# Mutations at the interface between a nanobody and a pentapeptide repeat protein

The binder covered a surface made mostly of loops on a pentapeptide repeat-containing protein from Gammaproteobacteria. This surface included an exposed proline and phenylalanine near a charged stretch of helix, a leucine among small residues, and a loop carrying serine, cysteine, glutamate and tyrosine. All structures and binding effects described here were computed, and none was measured.

Target sequence: MKNTTAKWRNHDYLASIIDSIDSIVAGRPIIRDADLSGITIGPFAILEQLKTANLFESRISNTDLSYSKISGSANDSSFMNVSFESASLNGALLCRSEIKNCNFSKSKLAINMDDAICEKTDFVKARFAGGSCGVEYGGRRVKFMDCDFTGAVFERVEFRASTFINCIFADAKFKKCDLRGARFEAGVLPLAAQFEDMDIPSQCR

Starting nanobody: QVQLVESGGGLVQAGGSLRLSCAASGFTVSSAIMYWYRQAPGKEREWVAAISPDGDETEYADSVKGRFTISRDNAKNTVYLQMNSLKPEDTAVYYCYVIARREYWGQGTQVTVSA

A model of the two together, with the target as the first chain:
Amino acid sequence: MKNTTAKWRNHDYLASIIDSIDSIVAGRPIIRDADLSGITIGPFAILEQLKTANLFESRISNTDLSYSKISGSANDSSFMNVSFESASLNGALLCRSEIKNCNFSKSKLAINMDDAICEKTDFVKARFAGGSCGVEYGGRRVKFMDCDFTGAVFERVEFRASTFINCIFADAKFKKCDLRGARFEAGVLPLAAQFEDMDIPSQCR
Amino acid sequence: QVQLVESGGGLVQAGGSLRLSCAASGFTVSSAIMYWYRQAPGKEREWVAAISPDGDETEYADSVKGRFTISRDNAKNTVYLQMNSLKPEDTAVYYCYVIARREYWGQGTQVTVSA
Repeated sequence: MKNTTAKWRNHDYLASIIDSIDSIVAGRPIIRDADLSGITIGPFAILEQLKTANLFESRISNTDLSYSKISGSANDSSFMNVSFESASLNGALLCRSEIKNCNFSKSKLAINMDDAICEKTDFVKARFAGGSCGVEYGGRRVKFMDCDFTGAVFERVEFRASTFINCIFADAKFKKCDLRGARFEAGVLPLAAQFEDMDIPSQCR
Repeated sequence: QVQLVESGGGLVQAGGSLRLSCAASGFTVSSAIMYWYRQAPGKEREWVAAISPDGDETEYADSVKGRFTISRDNAKNTVYLQMNSLKPEDTAVYYCYVIARREYWGQGTQVTVSA
């Protein structure tokens, strides 16, 4: 497990990323080529100025956000070649955001991503898990293209009217999900056995 | 339909205490970060407190640290704000807030602290 806590108290490291921090605090951040691994954005942030910040309308590329904890709105954002490996985005909004060439492996994604577009993105062992109600997380009308969901867990989430084009679902699990209107095109379709306590999409029977 | 309903506001003398409640429906309070905000007359809405989804982390604005405590009761799907050592400066409408499908605000509850 990567330990990023100590670096977020290190003066030399913090100085090296000050422009990125300033951009986040100013809102609508534009960030390129940064190591922000382990950053917390939201009320539990180590840095006081980040406690009320979020990633709304951000443009982030070639950046390491692995092991981060990000809450609040990240709606209408663009992420290109960004690592969110082992990050927690629980409680975040990513509606209408564009996600390309990103890594969400092992991430916690209790999020809403209505109308998002995800392309060439790794979701290996990611967890799209909702609360006991289930219906407030997931995404409607999401387009996933060329994404890898190997070993991902979808529990108590919805992806109504969402499209999965050329995606991989090897060893993925769907439990108590709402996939009404979802379409699976090309790629490796989930097998019927991968669905539990829910209606199985007709394409997967 | 997410709904947040605050209660427990009222008039109290300086130095007194109040406990605010935020009853949630349409989502589970333990699945999201829950927030308290407040808005004094003529001022912008300001963050007061937050509690993490698993409840192991709480944070407070500097102006209320040591005096206010956020907590929740998962069985009642309710979040609380215990306010002690109240000052006239704490006079405001207090709002419960969550981000789930979108941002949701409660209707607010008035807290008035008299000198």

Residues are numbered sequentially along each chain, not by an antibody scheme. Initially, the nanobody's CDR1, CDR2 and framework surrounded target Pro43 and Phe44, while CDR3 reached target Gly72, Leu93 and Asn112. Each design was built on, and compared with, the best one so far, called the reference. All mutations were in the binder.

## 1. E103P

With E103P in CDR3, the nanobody was expected to be a weaker binder. Glu103 had only grazed target Leu93, and the proline variant could not be placed confidently on the target. So slight a contact did not explain the decline; proline may instead have distorted the CDR3 backbone. The starting design remained the reference.

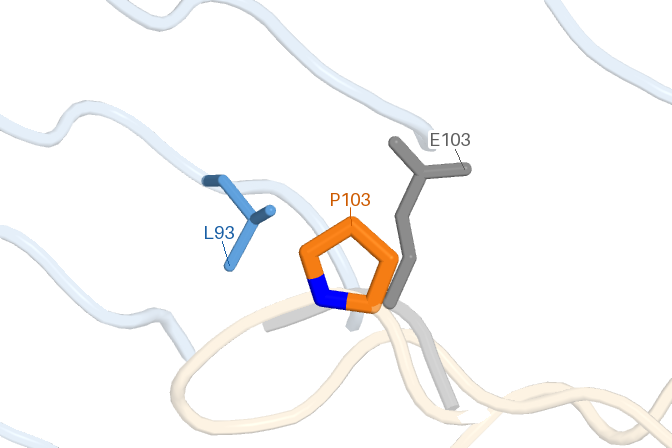
E103P is shown near target Leu93, with the old side chain in gray, the new one in orange and target residues in blue. In every panel, a dashed line is a polar contact in that particular model; the text follows the consensus of the predictions, so the two can differ.

## 2. S31G and R101A

Combining S31G in CDR1 with R101A in CDR3 gave what was expected to be a stronger binder. Arg101 had formed salt bridges with target Asp114 and Glu158 and packed against Asn112 and Arg140, the last of which shared its positive charge. Ala101 instead made a backbone hydrogen bond to Asn112. Position 31 stayed marginal, brushing target Gly131 and Tyr137 as serine and only Tyr137 as glycine, and binder Val2 lost contact with target Glu136.

Relief of crowding and repulsion may have outweighed the lost salt bridges, although neither mutation was tested alone. Both were carried forward.

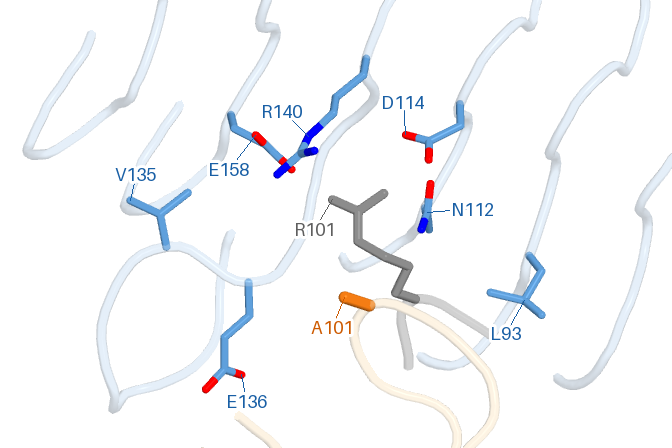
R101A is shown with target Asn112, Asp114, Arg140, Glu158 and neighbouring residues.

## 3. E57R

The CDR2 mutation E57R was expected to yield a much stronger binder. Glu57 had simply rested against target Phe44, whereas Arg57 kept that packing and added a hydrogen bond to the Phe44 backbone. Arginine can donate a hydrogen bond to a backbone carbonyl, which a charged glutamate cannot, and this probably helped to anchor CDR2. Elsewhere, binder Phe27 gained contact with target Cys133, and binder Trp47 with target Thr52. This design became the reference.

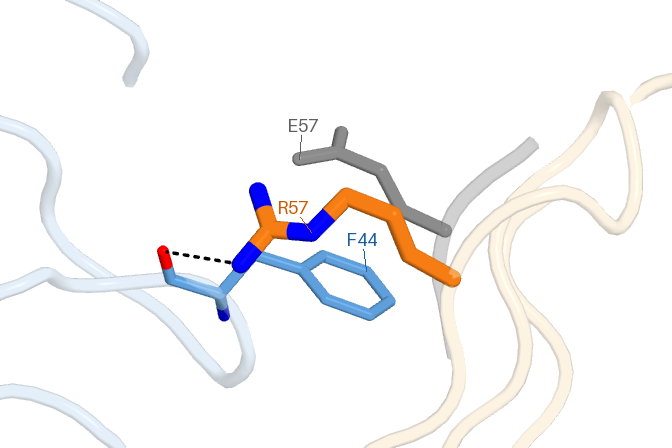
E57R is shown beside target Phe44.

## 4. A101W

A much weaker binder was expected from A101W in CDR3. The backbone hydrogen bond to target Asn112 survived, but Trp101 lay against target Glu136, whereas alanine had packed against Tyr137. Taken with the earlier replacement of arginine, this suggested that the position had little room for a large side chain. Ala101 was retained.

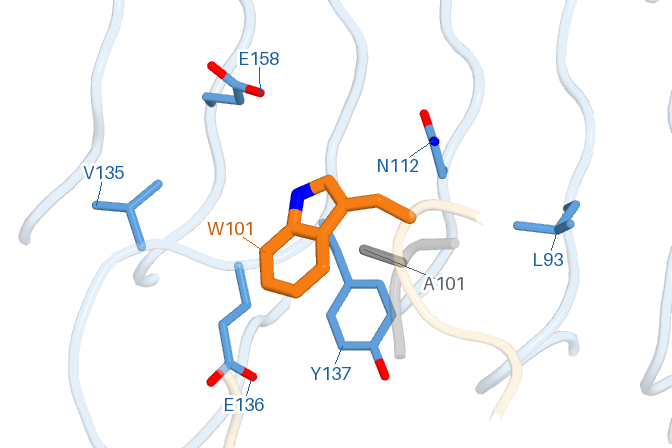
A101W is shown with target Asn112, Glu136, Tyr137 and surrounding residues.

## 5. A32V and A100Y

The design carrying A32V in CDR1 and A100Y in CDR3 was expected to be a stronger binder. Ala100 had touched target Val135. Tyr100 extended over Gly131, Glu136 and Tyr137 and hydrogen-bonded to the backbone of Ser132 and Cys133. Position 32 merely exchanged a faint contact with target Cys133 for one with Tyr137, and binder Phe27 no longer packed against Cys133.

A broad ring tipped with a hydroxyl appeared well suited to this loop's exposed backbone, but its contribution was not separated from that of valine. Both mutations entered the reference.

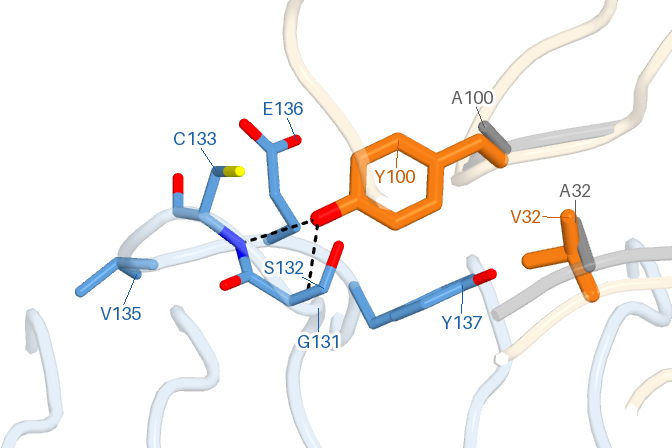
A100Y and A32V are shown with target Gly131, Ser132, Cys133, Val135, Glu136 and Tyr137.

## 6. Y35G and T58V

Y35G in CDR1 and T58V in CDR2 together produced a design expected to be a far weaker binder, with no reliable bound position. Tyr35 had packed against target Pro43, while Thr58 had only skimmed Phe44. Aromatic rings pair well with proline, and glycine would have left that space empty, though valine may also have contributed. Neither mutation was kept.

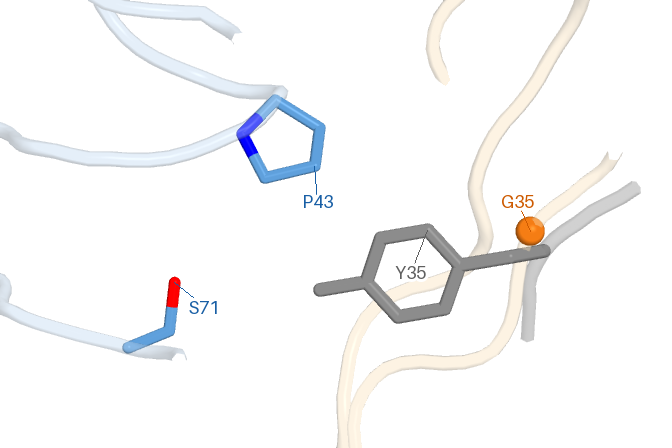
Y35G is shown with target Pro43 and Ser71.

## 7. Y35N and S52F

Pairing Y35N with the CDR2 mutation S52F was also expected to make a much weaker binder. In the reference, Tyr35 met target Pro43 and Ser52 met Phe44; the variant's placement was too uncertain to assign contacts. Asparagine offered less surface to the proline, and phenylalanine may have overfilled the space beside Phe44. The reference was unchanged.

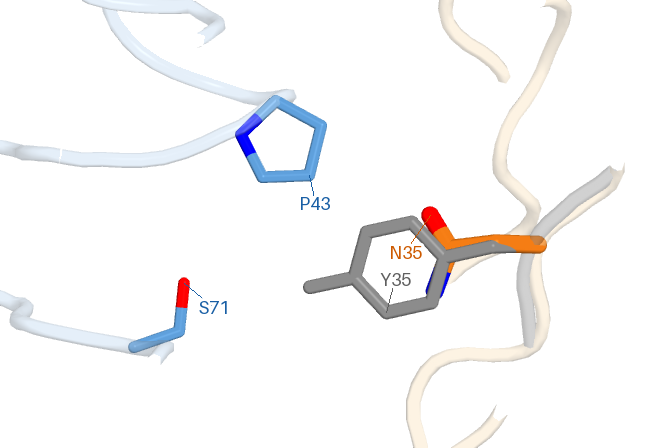
Y35N, overlaid on the reference's pose, is shown near target Pro43 and Ser71.

## 8. F27K and Y35L

With F27K and Y35L, both in CDR1, the nanobody was expected to be a far weaker binder and lacked a dependable pose. Phe27 had lightly touched target Ser132 and Cys133, and Tyr35 had lain against Pro43. Leucine's hydrophobicity did not rescue the design, which was consistent with a preference for a ring at position 35. However, every replacement of Tyr35 came with another mutation, so that preference remained an inference. Both mutations were discarded.

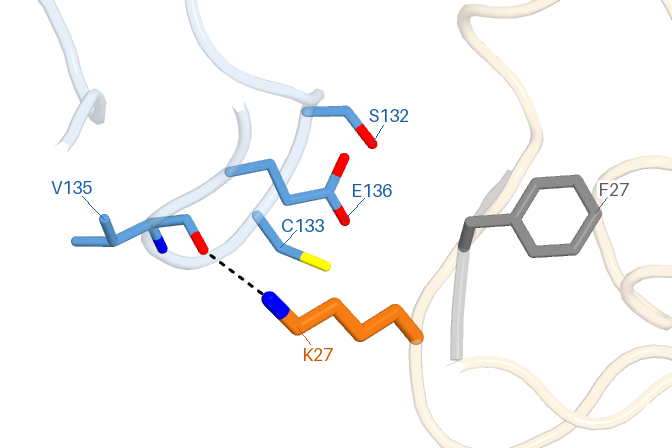
F27K is shown with target Ser132, Cys133, Val135 and Glu136.

## 9. I99P and Y100F

The adjacent CDR3 mutations I99P and Y100F were expected to give a much weaker binder. Ile99 had packed against target Gly72 and Leu93, and Tyr100 had covered the loop from Gly131 to Tyr137. No convincing complex emerged for the variant. Proline could have bent CDR3, while phenylalanine lacked the hydroxyl that presumably bonded to the target backbone. The reference kept Ile99 and Tyr100.

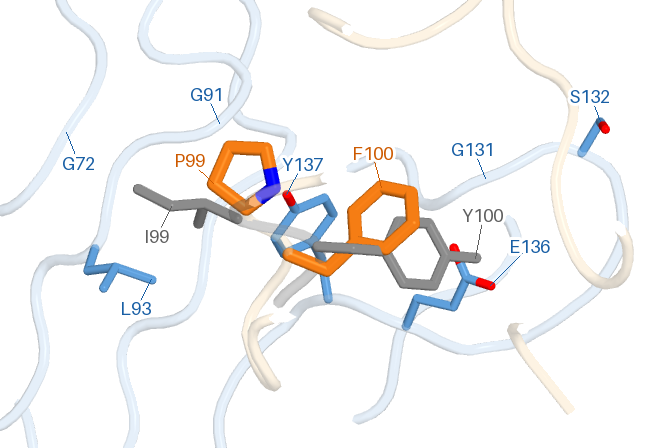
Y100F and I99P are shown with target Gly72, Leu93, Ser132, Glu136, Tyr137 and nearby residues.

## 10. R57Y and I99L

For R57Y in CDR2 with I99L in CDR3, the expectation was a far weaker binder, again without a trustworthy pose. Tyrosine may have been unable to reproduce the hydrogen bond from Arg57 to the backbone of target Phe44. Leucine, although the same size as isoleucine, branches differently and may have fitted less well against target Gly72 and Leu93. The effects could not be separated, and neither mutation was adopted.

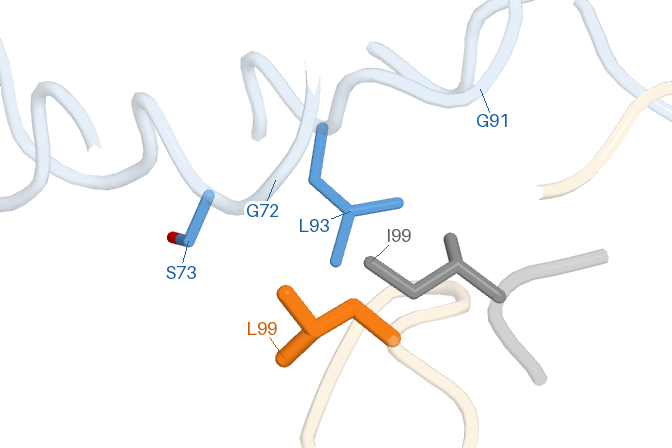
I99L is shown with target Gly72, Ser73, Gly91 and Leu93.

## 11. I33L and R102I

I33L in CDR1 plus R102I in CDR3 resulted in a design expected to be a much weaker binder. Leu33 still packed against target Phe44, as isoleucine had. Arg102 had grazed target Leu93 and Asn112, and Ile102 grazed only Asn112. These small contact differences did not account for so large a change. The reference stood.

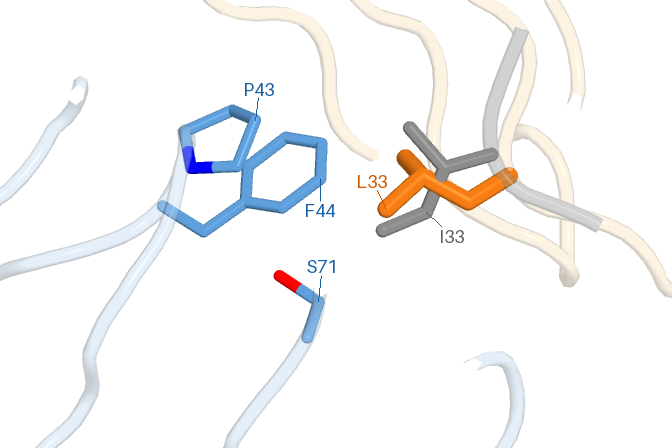
I33L is shown with target Pro43, Phe44 and Ser71.

## 12. E59R and Y100Q

The nanobody bearing E59R in CDR2 and Y100Q in CDR3 was expected to be a far weaker binder, and its position on the target was uncertain. Glu59 had packed against target Pro43 and Phe44 and formed a salt bridge with Lys51, which arginine would be likely to repel. Glutamine remained polar but lacked the ring that Tyr100 had laid against target Glu136 and Tyr137. Either mutation could have been responsible, and both were dropped.

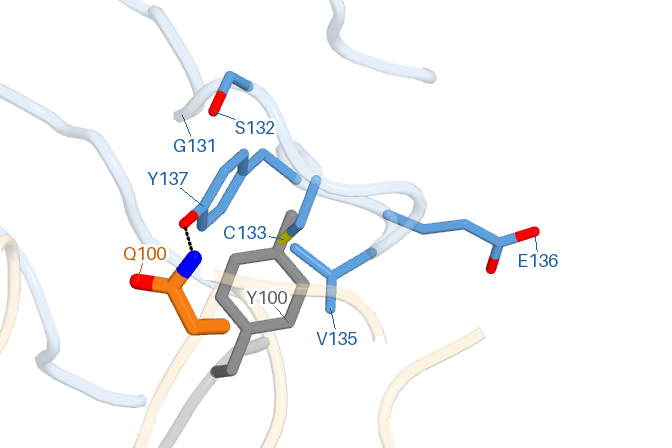
Y100Q is shown with target Gly131, Ser132, Cys133, Val135, Glu136 and Tyr137.

## 13. S52T

On its own, S52T in CDR2 was expected to give a weaker binder. Threonine packed against target Phe44 as serine had, and binder Ala50 even gained contact with that residue, so lost contacts offered no explanation. The extra methyl group may have strained a tight fit, in keeping with the design that contained S52F. Ser52 was retained.

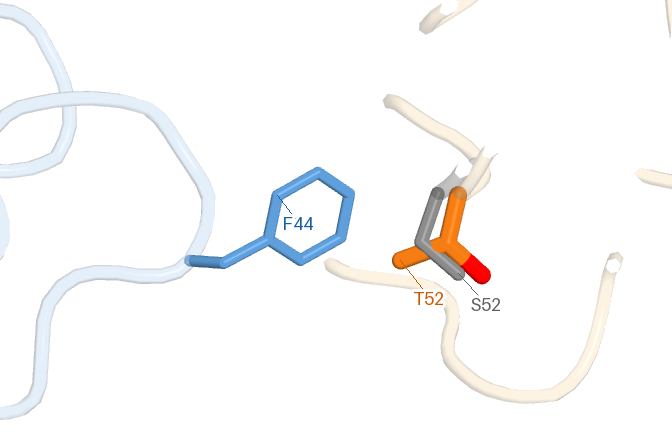
S52T is shown beside target Phe44.

## 14. G31E

A stronger binder was expected from G31E in CDR1. Glycine had made no consistent contact, whereas Glu31 packed against target Gly131 and Ser132 and hydrogen-bonded to both the side chain and backbone of Ser132. Binder Ile33 also gained contact with target Pro43.

In exchange, binder Tyr100 lost its packing against Gly131 and its bond to the Ser132 backbone, and binder Thr28 lost its backbone hydrogen bond to Ser132. Glutamate's reach and ability to accept hydrogen bonds apparently more than compensated. This design became the reference.

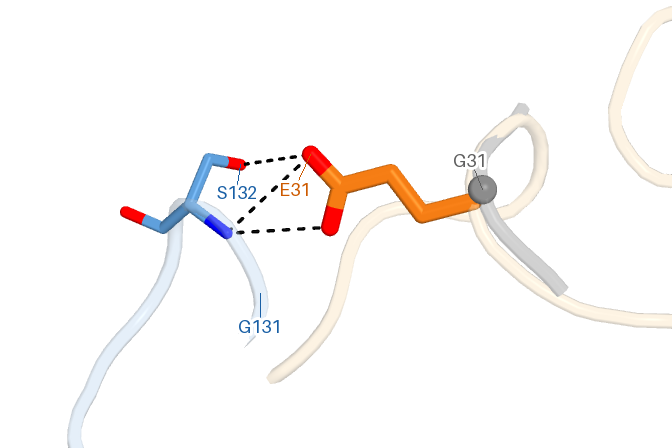
G31E is shown with target Gly131 and Ser132.

## 15. E31R and Y100V

Introducing E31R in CDR1 and Y100V in CDR3 left the nanobody expected to be a much weaker binder. Arg31 still packed against and hydrogen-bonded to target Ser132, but lost the bond to its backbone and the contact with Gly131. Val100 touched target Val135, as alanine once had, instead of Glu136 and Tyr137. Binder Thr28 also lost its bond to Ser132, and binder Ala101 its contact with Glu136. The pair seemed to loosen the hold on this whole loop, and neither was kept.

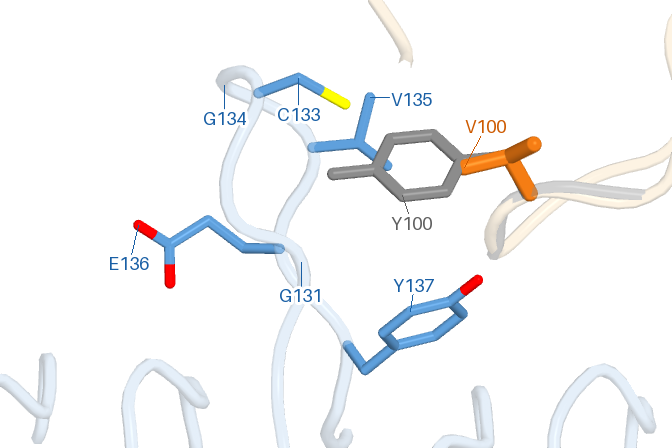
Y100V is shown with target Gly131, Cys133, Gly134, Val135, Glu136 and Tyr137.

## 16. F27R

F27R in CDR1 was expected to produce a far weaker binder. Phe27 had scarcely reached target Cys133, while Arg27 packed against Cys133 and Glu136 and formed a salt bridge with the latter. However, binder Thr28 lost its hydrogen bond to target Ser132, and binder Trp47 its packing against Pro43. Phenylalanine here often supports the fold of CDR1, so a charged replacement may have shifted the loop, as lysine may have done earlier. Phe27 was retained.

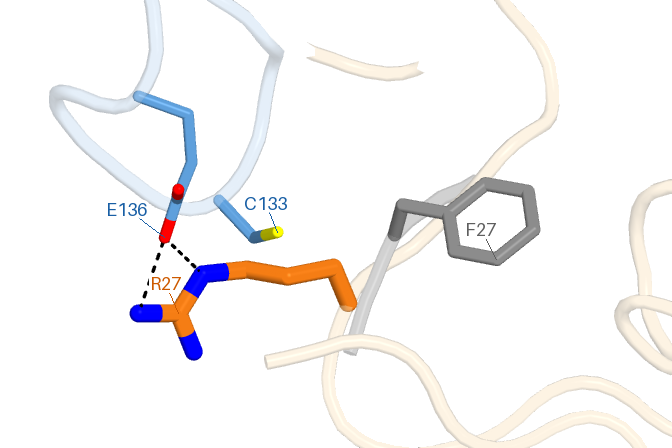
F27R is shown with target Cys133 and Glu136.

## What the predictions favored

The best design overall was design 14, which differed from the start by S31E, A32V, E57R, A100Y and R101A. It had a confidently predicted interface and was expected to be a much stronger binder than the starting nanobody.

Final nanobody: QVQLVESGGGLVQAGGSLRLSCAASGFTVSEVIMYWYRQAPGKEREWVAAISPDGDRTEYADSVKGRFTISRDNAKNTVYLQMNSLKPEDTAVYYCYVIYAREYWGQGTQVTVSA

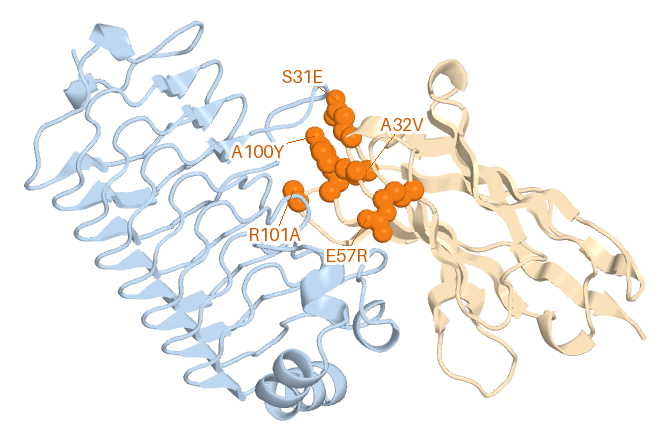
The final complex is shown with the target in pale blue, the binder in pale orange and side chains that differ from the start as orange spheres.

Around target Pro43 and Phe44, the predictions favored close packing by binder Ile33, Tyr35, Trp47 and Ala50, a small serine at position 52, and an arginine at position 57 to bond to the target backbone. Acidic Glu59 complemented target Lys51. Along the target loop from Gly131 to Tyr137, they favored hydrogen bonds to Ser132 from binder Thr28 and Glu31, and a tyrosine at position 100 against Glu136 and Tyr137. Binder Ile99 covered target Gly72 and Leu93, and a small residue at position 101 accompanied a backbone hydrogen bond to target Asn112.

Mutations tested alone argued against added bulk at binder positions 52 and 101, proline at 103 and arginine at 27. Paired mutations argued, less conclusively, against replacing Tyr35, Ile99 or Tyr100, or reversing the charge at 31 or 59. Overall, the predictions favored snug packing and hydrogen bonds involving the backbone over salt bridges made at the expense of fit.